# Fitting a nanobody to the helices of HypA

How does a protein grip a surface that mixes greasy patches with charged groups? It must cover the hydrocarbon snugly without stranding a charge or a hydrogen-bonding group away from water. That is the problem posed by this mostly helical site on HypA, a bacterial hydrogenase maturation factor. Every structure and outcome here is a computed prediction, and none comes from an experiment.

Target sequence: MHEVGIAEEIYRVCRQSVEANGGGRLARVRVAVGELSAVEPDLLEFAWRGVVAGGPDESAELVIEWRPAVQVCTNCGHRTGGNHTARGAWLSVCPQCGGLMSIEGGRELDIIDLTIEEGG

Starting nanobody: EVQLVESGGGLVQAGGSLRLSCAASGFTLRIILTTWYRQAPGKEREWVAAILSNGRTAYADSVKGRFTISRDNSKNTVYLQMNSLKPEDTAVYYCNVNTGDYYYPSEDYWGQGTQVTVSS

In silico complex, binder last:
Amino acid sequence: MHEVGIAEEIYRVCRQSVEANGGGRLARVRVAVGELSAVEPDLLEFAWRGVVAGGPDESAELVIEWRPAVQVCTNCGHRTGGNHTARGAWLSVCPQCGGLMSIEGGRELDIIDLTIEEGG
Amino acid sequence: EVQLVESGGGLVQAGGSLRLSCAASGFTLRIILTTWYRQAPGKEREWVAAILSNGRTAYADSVKGRFTISRDNSKNTVYLQMNSLKPEDTAVYYCNVNTGDYYYPSEDYWGQGTQVTVSS
């Protein structure tokens, strides 16, 4: 599962931040996951449970913030909505001016913040 | 040598049942999770069901209530019980295993696949 490697990288970065902050236990991490990231949010959360299981941070919560992609006209700047529900919903030409549409956002895979608790 | 061997595929009429097996051998690291994927002709590979080392399971919406994933640790084998099969379940089914722990990065392994064909 592709999401296992991503979850491990997130956890490794979280552990580095916890240690840099003087130690403790990871309670929560928030991550931005883009619509076009090729990452399934539910599978990432599920894989996270497997990665942290049996360790000192096994109760740590992964919170996913969904980031939609939007289309923007390269000529006039017209924006079409986010949160596409079907693949065929993408436009190739701008409905306002006929210019070429481009895609903005939706490729995020970033840690937003984390919450550290004192051990013990 | 690490091996994953899928078996149990075949031809079945709609409404029928099959049980797939994924037998794992040669692994030196702990198995974090096992995932069943499927790929129909002309379509992208999609996840179907997954089981964590702690026994927690997850299912894709399209199979929820019809498929059951389970594990027999004594045989190092994961099963996919497929009930109420539909023609749209026709695909090559792949077993994927992720290994690792706190000291070693995860590696993923794929079986060769087993064909499931559901006739109407």

Numbering runs sequentially along each chain, with no antibody scheme. Edited residues always belong to the binder. Each mutant is built on, and compared with, the template: the best design so far, initially the starting nanobody.

## Ile32→Thr + Ala50→Trp

Does Ile32→Thr + Ala50→Trp make the association less stable?

Result: Yes, far less stable, by prediction. In the template, Ile32 in CDR1 rests on target Gly50, and Ala50 in CDR2 lies against target Phe46. The mutant has no reliable pose. Threonine offers less hydrocarbon and tryptophan may be too large, but we cannot separate their effects.

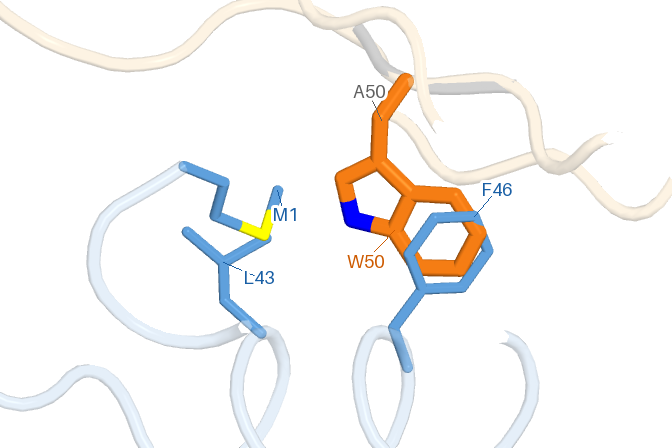
Ala50→Trp overlaid on the template's pose near target Met1, Leu43 and Phe46, with the old side chain gray, the new one orange and target residues blue. Throughout, dashed lines are the polar contacts of just the one model drawn; the discussion ignores those that don't recur across predictions.

## Leu52→Tyr + Ser106→Gly

A basic question: what does Leu52→Tyr + Ser106→Gly do to affinity?

Result: It sharply reduces predicted affinity. Leu52 in CDR2 covers target Phe46, Arg49 and Gly50, while Ser106 in CDR3 hydrogen-bonds to target Glu8 through both backbone and side chain. No convincing pose emerges. Glycine lacks the hydroxyl, and tyrosine may not fit leucine's space.

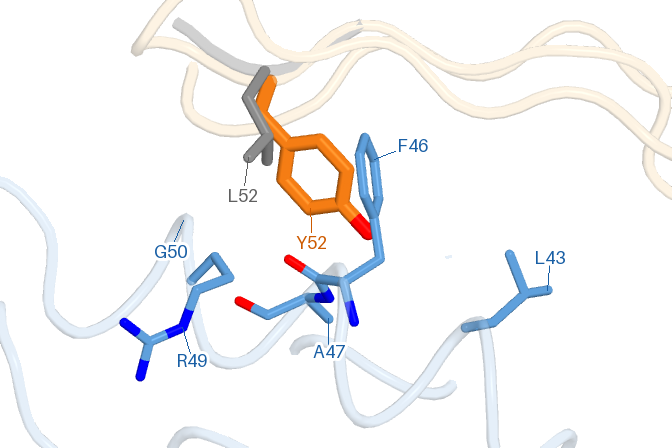
Leu52→Tyr overlaid on the template's pose, beside target Phe46, Arg49 and Gly50.

## Tyr102→Asn + Pro105→Phe

Does Tyr102→Asn + Pro105→Phe leave binding intact?

Result: No, it impairs predicted binding. In CDR3, Tyr102 lies against target Tyr11, Gly54 and Gly55, and Pro105 grazes target Glu8. The mutant's placement is uncertain. Losing the aromatic ring or proline's restraint on the loop could be responsible.

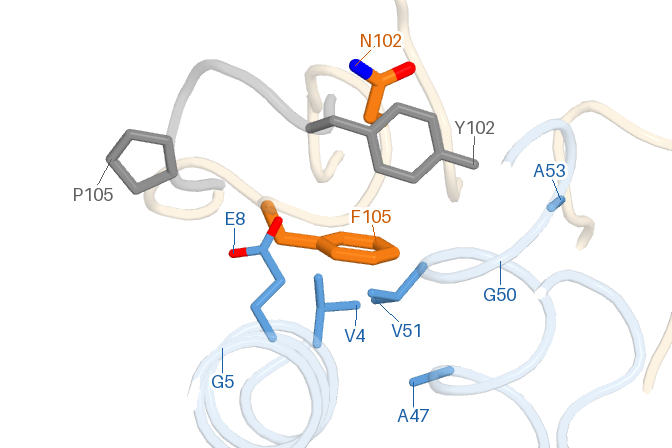
Tyr102→Asn + Pro105→Phe overlaid on the template's pose, near target Val4, Glu8 and Val51.

## Leu52→Pro + Asn96→Gly

What happens to binding with Leu52→Pro + Asn96→Gly?

Result: Modelled binding gets much weaker. Leu52's cover over target Phe46 is at stake again, along with Asn96's hydrogen bond from CDR3 to the backbone of target Met1. There is no dependable pose. Proline may distort CDR2, and glycine has no amide side chain to offer.

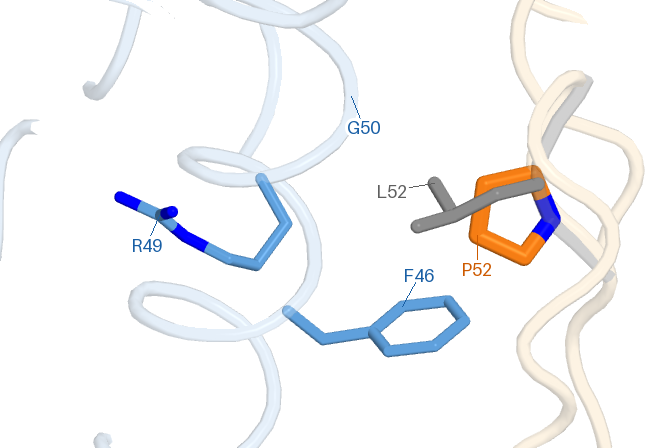
Leu52→Pro overlaid on the template's pose, beside target Phe46, Arg49 and Gly50.

## Leu33→Thr + Arg56→Thr

Does Leu33→Thr + Arg56→Thr destabilize the complex?

Result: Yes, the predicted complex is far less stable. Leu33 in CDR1 touches target Met1 and Val4. Arg56 in CDR2 leans on target Phe46 and forms a salt bridge with Glu45, though near the like charge of Arg49. No pose can be trusted, and short threonines plausibly fall short of these surfaces.

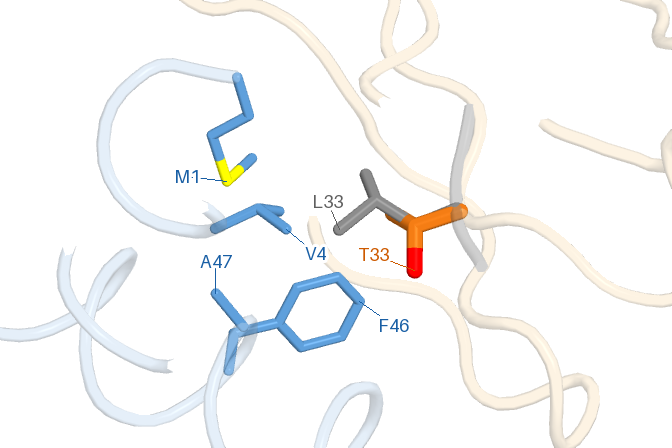
Leu33→Thr overlaid on the template's pose, near target Met1, Val4, Phe46 and Ala47.

## Ile32→Val + Asp108→Ser

What does Ile32→Val + Asp108→Ser do to affinity?

Result: It lowers computed affinity. Valine shortens the side chain resting on target Gly50, and serine removes a CDR3 charge that only brushes target Met1. The mutant has no clear pose, and those modest contacts do little to explain why.

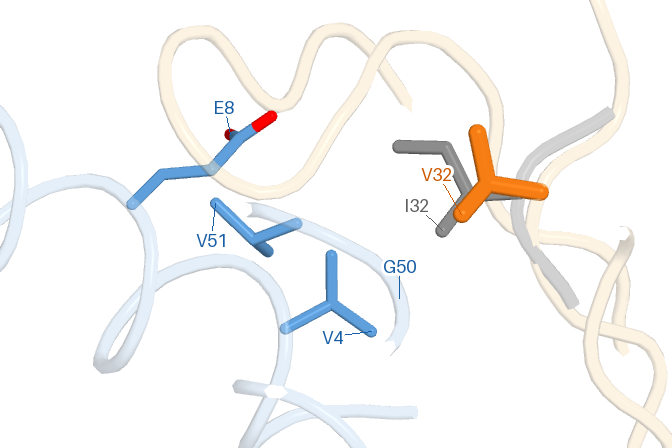
Ile32→Val overlaid on the template's pose, near target Val4, Gly50 and Val51.

## Ala50→Tyr + Asn98→Ser

Does binding survive Ala50→Tyr + Asn98→Ser?

Result: No, it is predicted to suffer badly. Ala50 sits against target Phe46, while Asn98 in CDR3 touches target Val4 and hydrogen-bonds to the Met1 backbone. No credible pose results. As with tryptophan, a ring may crowd position 50, though either edit could matter.

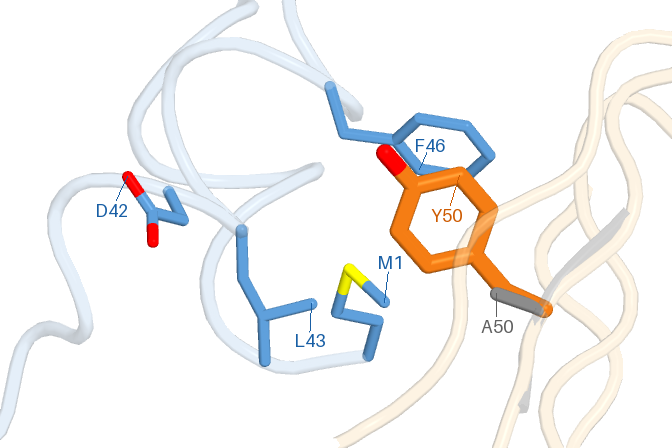
Ala50→Tyr overlaid on the template's pose, near target Asp42, Leu43 and Phe46.

## Ala58→Val + Asn98→Ser

What happens if we go with Ala58→Val + Asn98→Ser?

Result: Predicted binding improves, and this mutant becomes the template. Val58 in CDR2 keeps alanine's contact with target Phe46, perhaps filling the space better. Ser98 stays on target Val4 but gives up the bond to Met1, and binder Thr35 also leaves Met1. Since serine is acceptable here, suspicion for the previous loss falls on Tyr50.

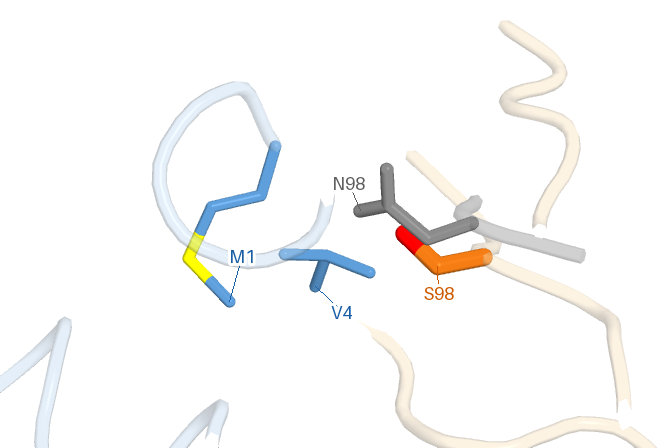
Asn98→Ser beside target Met1 and Val4.

## Leu33→Met + Ile51→Thr

Does Leu33→Met + Ile51→Thr make the association less stable?

Result: No, the modelled association becomes more stable, and both edits join the template. Leu33 had come to touch target Met1, Val4, Phe46 and Ala47; flexible Met33 trades Met1 for Leu43. Position 51 in CDR2 only skims target Phe46 either way. Binder Ile32 gains target Val4, while binder Asn96 and Asp108 lose bonds to the Met1 backbone. Better hydrophobic fit is a plausible cause, though neither edit is isolated.

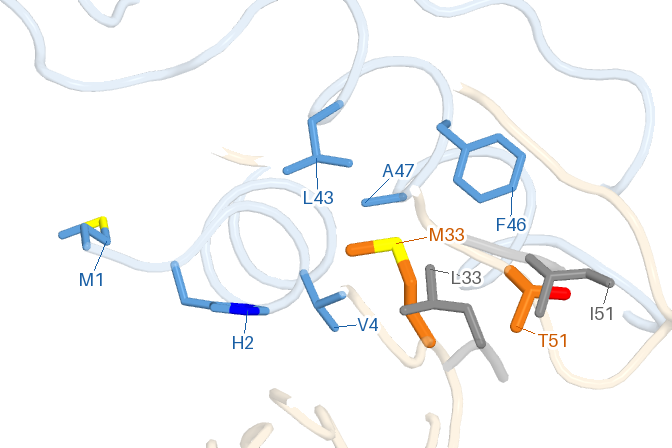
Leu33→Met + Ile51→Thr near target Val4, Leu43, Phe46 and Ala47.

## Val58→Tyr + Tyr104→Leu

Forgive a simple question, but what does Val58→Tyr + Tyr104→Leu do to affinity?

Result: It reduces predicted affinity. Tyr58 keeps valine's contact with target Phe46 and adds a hydrogen bond to Asp42. Position 104 in CDR3 hardly reaches target Glu8 before or after. Binder Arg30 gains bonds to the target backbone, while binder Asp108 leaves target His2. The contacts do not explain the decline.

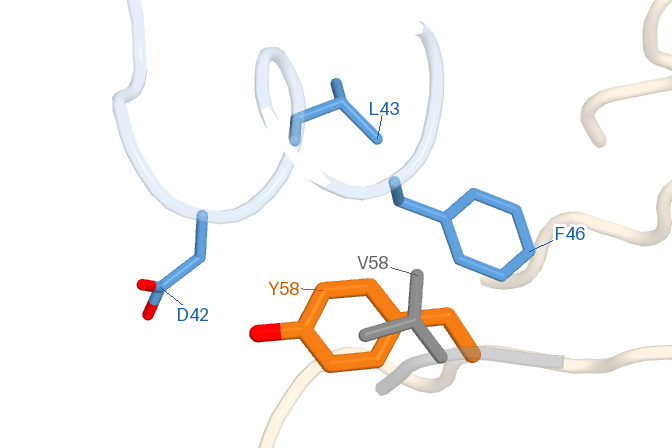
Val58→Tyr beside target Asp42, Leu43 and Phe46.

## Thr51→Trp + Ser106→Gln

Does Thr51→Trp + Ser106→Gln leave binding intact?

Result: No, computed binding is severely impaired. Thr51 is marginal to the interface, but Ser106 hydrogen-bonds to target Glu8 and the Gly5 backbone. The pose becomes unreliable. With both glycine and glutamine appearing in weaker mutants, serine's short hydroxyl may matter, although tryptophan could also disturb CDR2.

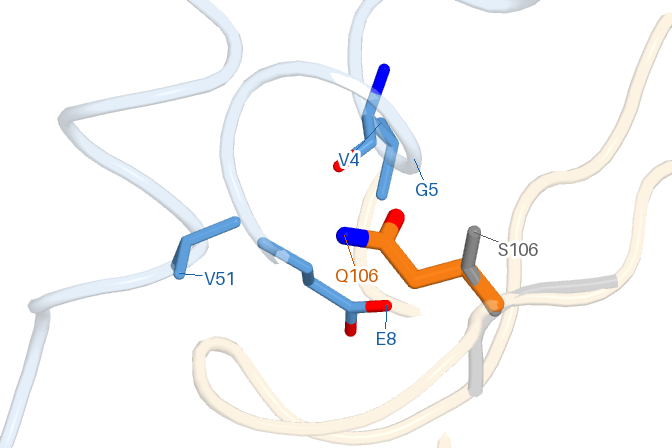
Ser106→Gln overlaid on the template's pose, near target Gly5 and Glu8.

## Thr35→Met + Arg56→Tyr

What becomes of binding with Thr35→Met + Arg56→Tyr?

Result: It is expected to get much weaker. Thr35 in CDR1 just brushes target Leu43, whereas Met35 reaches target Met1. Arg56 lies along target Phe46 and Arg49, and Tyr56 keeps only Phe46. Binder Asp108 loses target His2. These shifts hardly account for so large a drop.

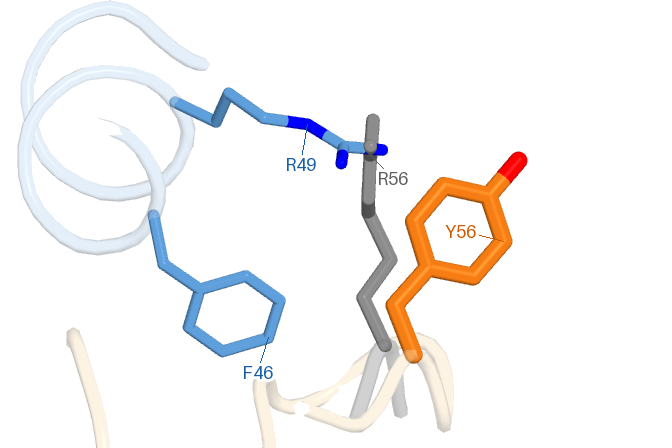
Arg56→Tyr beside target Phe46 and Arg49.

## Arg56→Lys + Asp108→Ser

Is the complex less stable with Arg56→Lys + Asp108→Ser?

Result: Yes, far less so in the prediction. The template has Arg56 on target Phe46 and Arg49, and Asp108 against target His2; the mutant has no settled pose. Preserving the positive charge is not enough. Ser108 recurs in a weaker mutant, hinting that aspartate helps near the target's N-terminus.

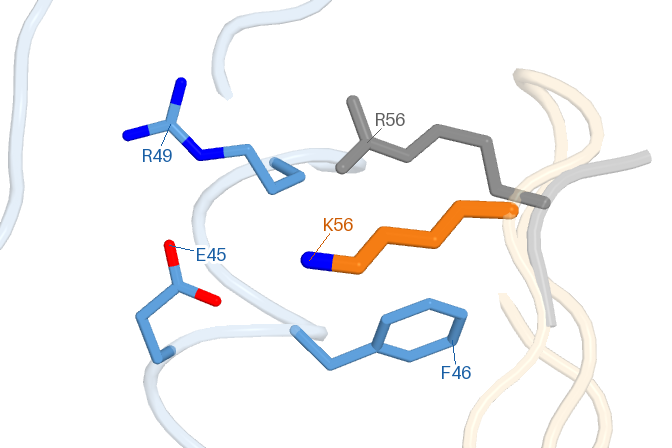
Arg56→Lys overlaid on the template's pose, near target Glu45, Phe46 and Arg49.

## Thr57→Lys + Tyr102→Phe

What does Thr57→Lys + Tyr102→Phe do to affinity?

Result: It leaves predicted affinity about the same, so the template stays. Position 57 in CDR2 scarcely meets target Phe46 with either side chain. Phe102 rests on target Tyr11 as tyrosine did, suggesting that the hydroxyl is dispensable.

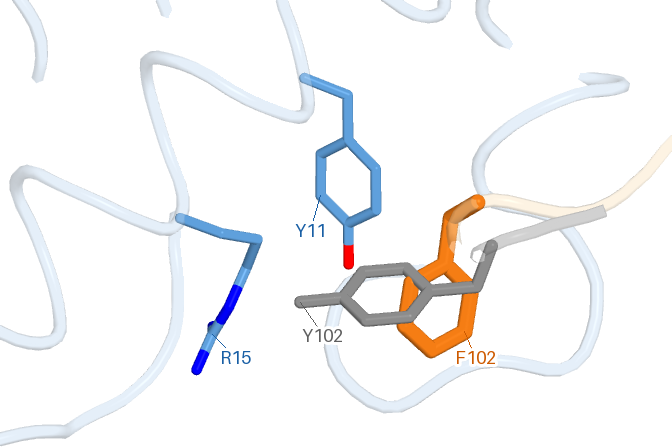
Tyr102→Phe beside target Tyr11 and Arg15.

## Leu52→Pro + Tyr102→Lys

Does binding hold up under Leu52→Pro + Tyr102→Lys?

Result: No, modelled binding deteriorates greatly. The edits remove the leucine over target Phe46, Arg49 and Gly50 and the ring on target Tyr11, leaving no trustworthy pose. Proline at 52 again accompanies a large loss, so we cannot judge lysine separately.

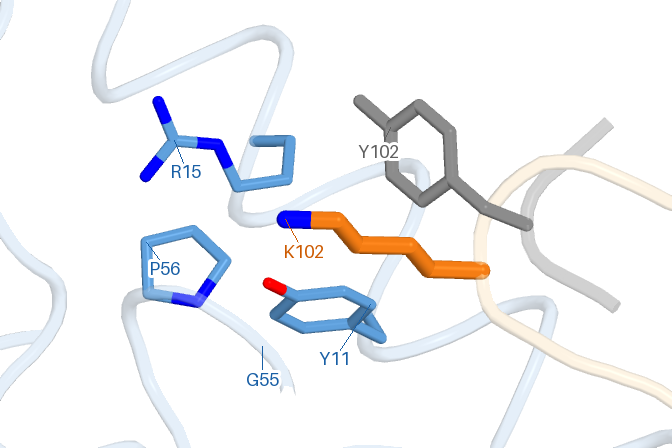
Tyr102→Lys near target Tyr11, Arg15 and Gly55.

## Gly100→Glu + Asp108→Phe

What happens to binding with Gly100→Glu + Asp108→Phe?

Result: Predicted binding weakens drastically. Gly100 in CDR3 sits at the edge of target Glu8, and Asp108 touches target His2. The mutant cannot be placed with confidence. Glutamate may repel Glu8, and phenylalanine may suit the polar N-terminus poorly.

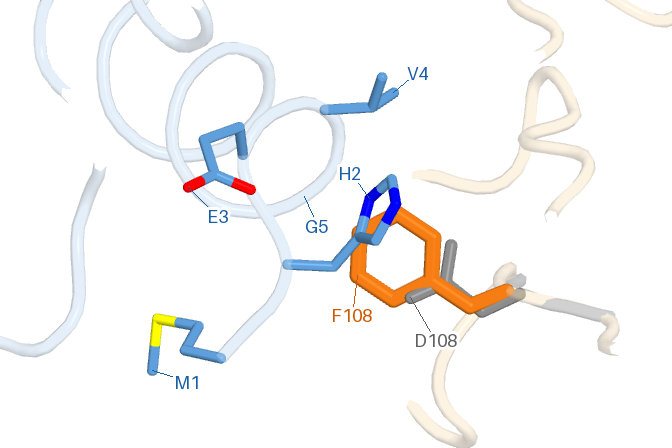
Asp108→Phe overlaid on the template's pose, near target Met1, His2 and Glu3.

## Ser98→Thr + Gly100→Ala

Does Ser98→Thr + Gly100→Ala make the association less stable?

Result: Yes, much less stable as computed. Thr98 keeps target Val4 but loses a hydrogen bond that Ser98 now makes to target His2. Ala100, like glycine, hardly reaches target Glu8. Binder Ile32 leaves target Val4 and Gly50, and binder Tyr102 leaves target Tyr11. Threonine's branch may be nudging the loops out of place.

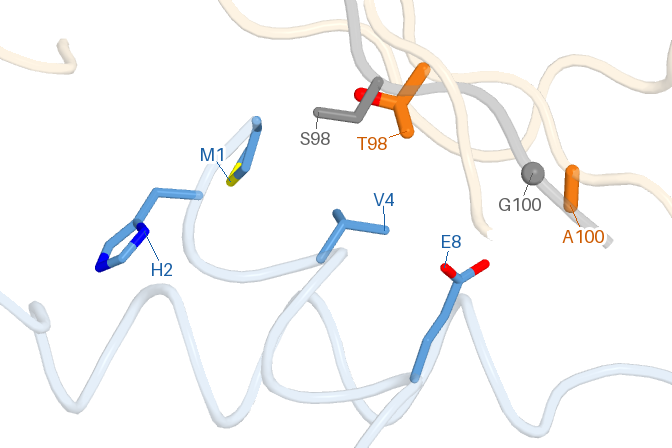
Ser98→Thr + Gly100→Ala near target His2, Val4 and Glu8.

## Asn96→Asp + Gly100→Arg

And what does Asn96→Asp + Gly100→Arg do to affinity?

Result: It reduces modelled affinity. Arg100 reaches where glycine could not, forming a salt bridge with target Glu8 and a hydrogen bond to the Val51 backbone. But Asp96 loses asparagine's hydrogen bond to target His2, and binder Tyr102 leaves target Tyr11. Stripping water from the new charges may cost more than the new bonds repay.

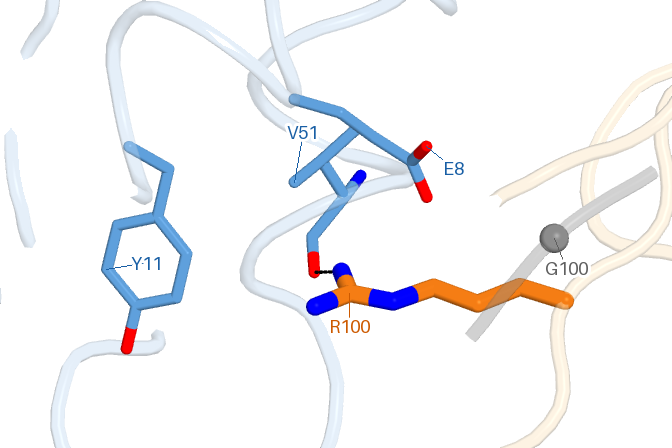
Gly100→Arg beside target Glu8, Tyr11 and Val51.

## Arg56→Leu + Gly100→Leu

Does Arg56→Leu + Gly100→Leu leave binding intact?

Result: Yes, and it improves predicted binding, so both edits are carried forward. Leu56 keeps target Phe46 and gives up Arg49, removing a like-charge pairing. Tyrosine also removed it, in a much weaker mutant, so shape or the accompanying edit probably matters too. Leu100 fills glycine's gap against target Glu8 and Val51 without adding charge. Binder Trp47 gains target Asp42, while binder Tyr102 leaves target Tyr11. Neither leucine can claim sole credit.

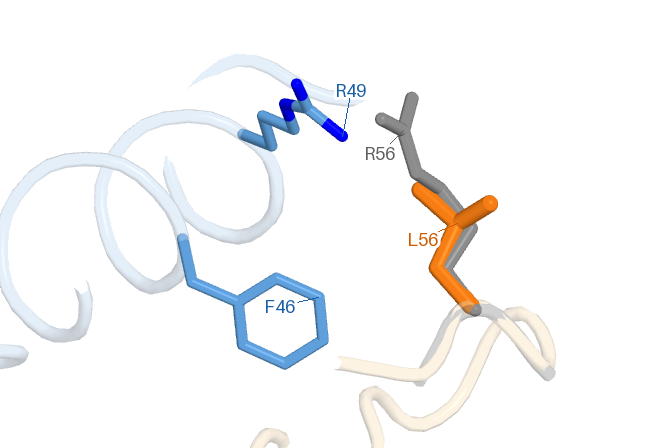
Arg56→Leu beside target Phe46 and Arg49.

## The resulting design

The best design is this last template: Leu33→Met + Ile51→Thr + Arg56→Leu + Ala58→Val + Asn98→Ser + Gly100→Leu. It is predicted to bind far better than the start, with a confidently modelled interface.

Final nanobody: EVQLVESGGGLVQAGGSLRLSCAASGFTLRIIMTTWYRQAPGKEREWVAATLSNGLTVYADSVKGRFTISRDNSKNTVYLQMNSLKPEDTAVYYCNVSTLDYYYPSEDYWGQGTQVTVSS

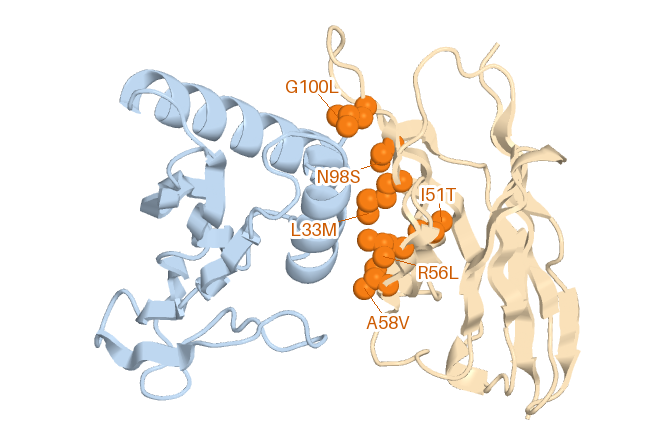
The whole final complex, with the target pale blue, the binder pale orange and side chains that differ from the start as orange spheres.

## What this target wants

The predictions favor aliphatic side chains around target Phe46: a small alanine at binder position 50, leucines at 52 and 56, and valine at 58. Binder Met33 spans target Val4, Leu43, Phe46 and Ala47, while binder Ile32 covers target Val4 and Gly50. Binder Thr35 and framework residues Tyr37 and Trp47 enclose target Leu43.

In CDR3, they favor a small Ser98 against target Val4, a hydrophobic Leu100 against target Glu8 and Val51, Ser106 hydrogen-bonded to Glu8, and Asp108 bonded to the backbone of target Met1 and His2. Tyrosine and phenylalanine both appear acceptable at 102.

They disfavor rings at binder position 50, proline or tyrosine at 52, threonine at 33 or 98, charge at 100, and replacing Ile32, Ser106 or Asp108. Because the edits come in pairs, each preference is an inference. Overall, close hydrophobic fit appears to count for more here than added hydrogen bonds or salt bridges.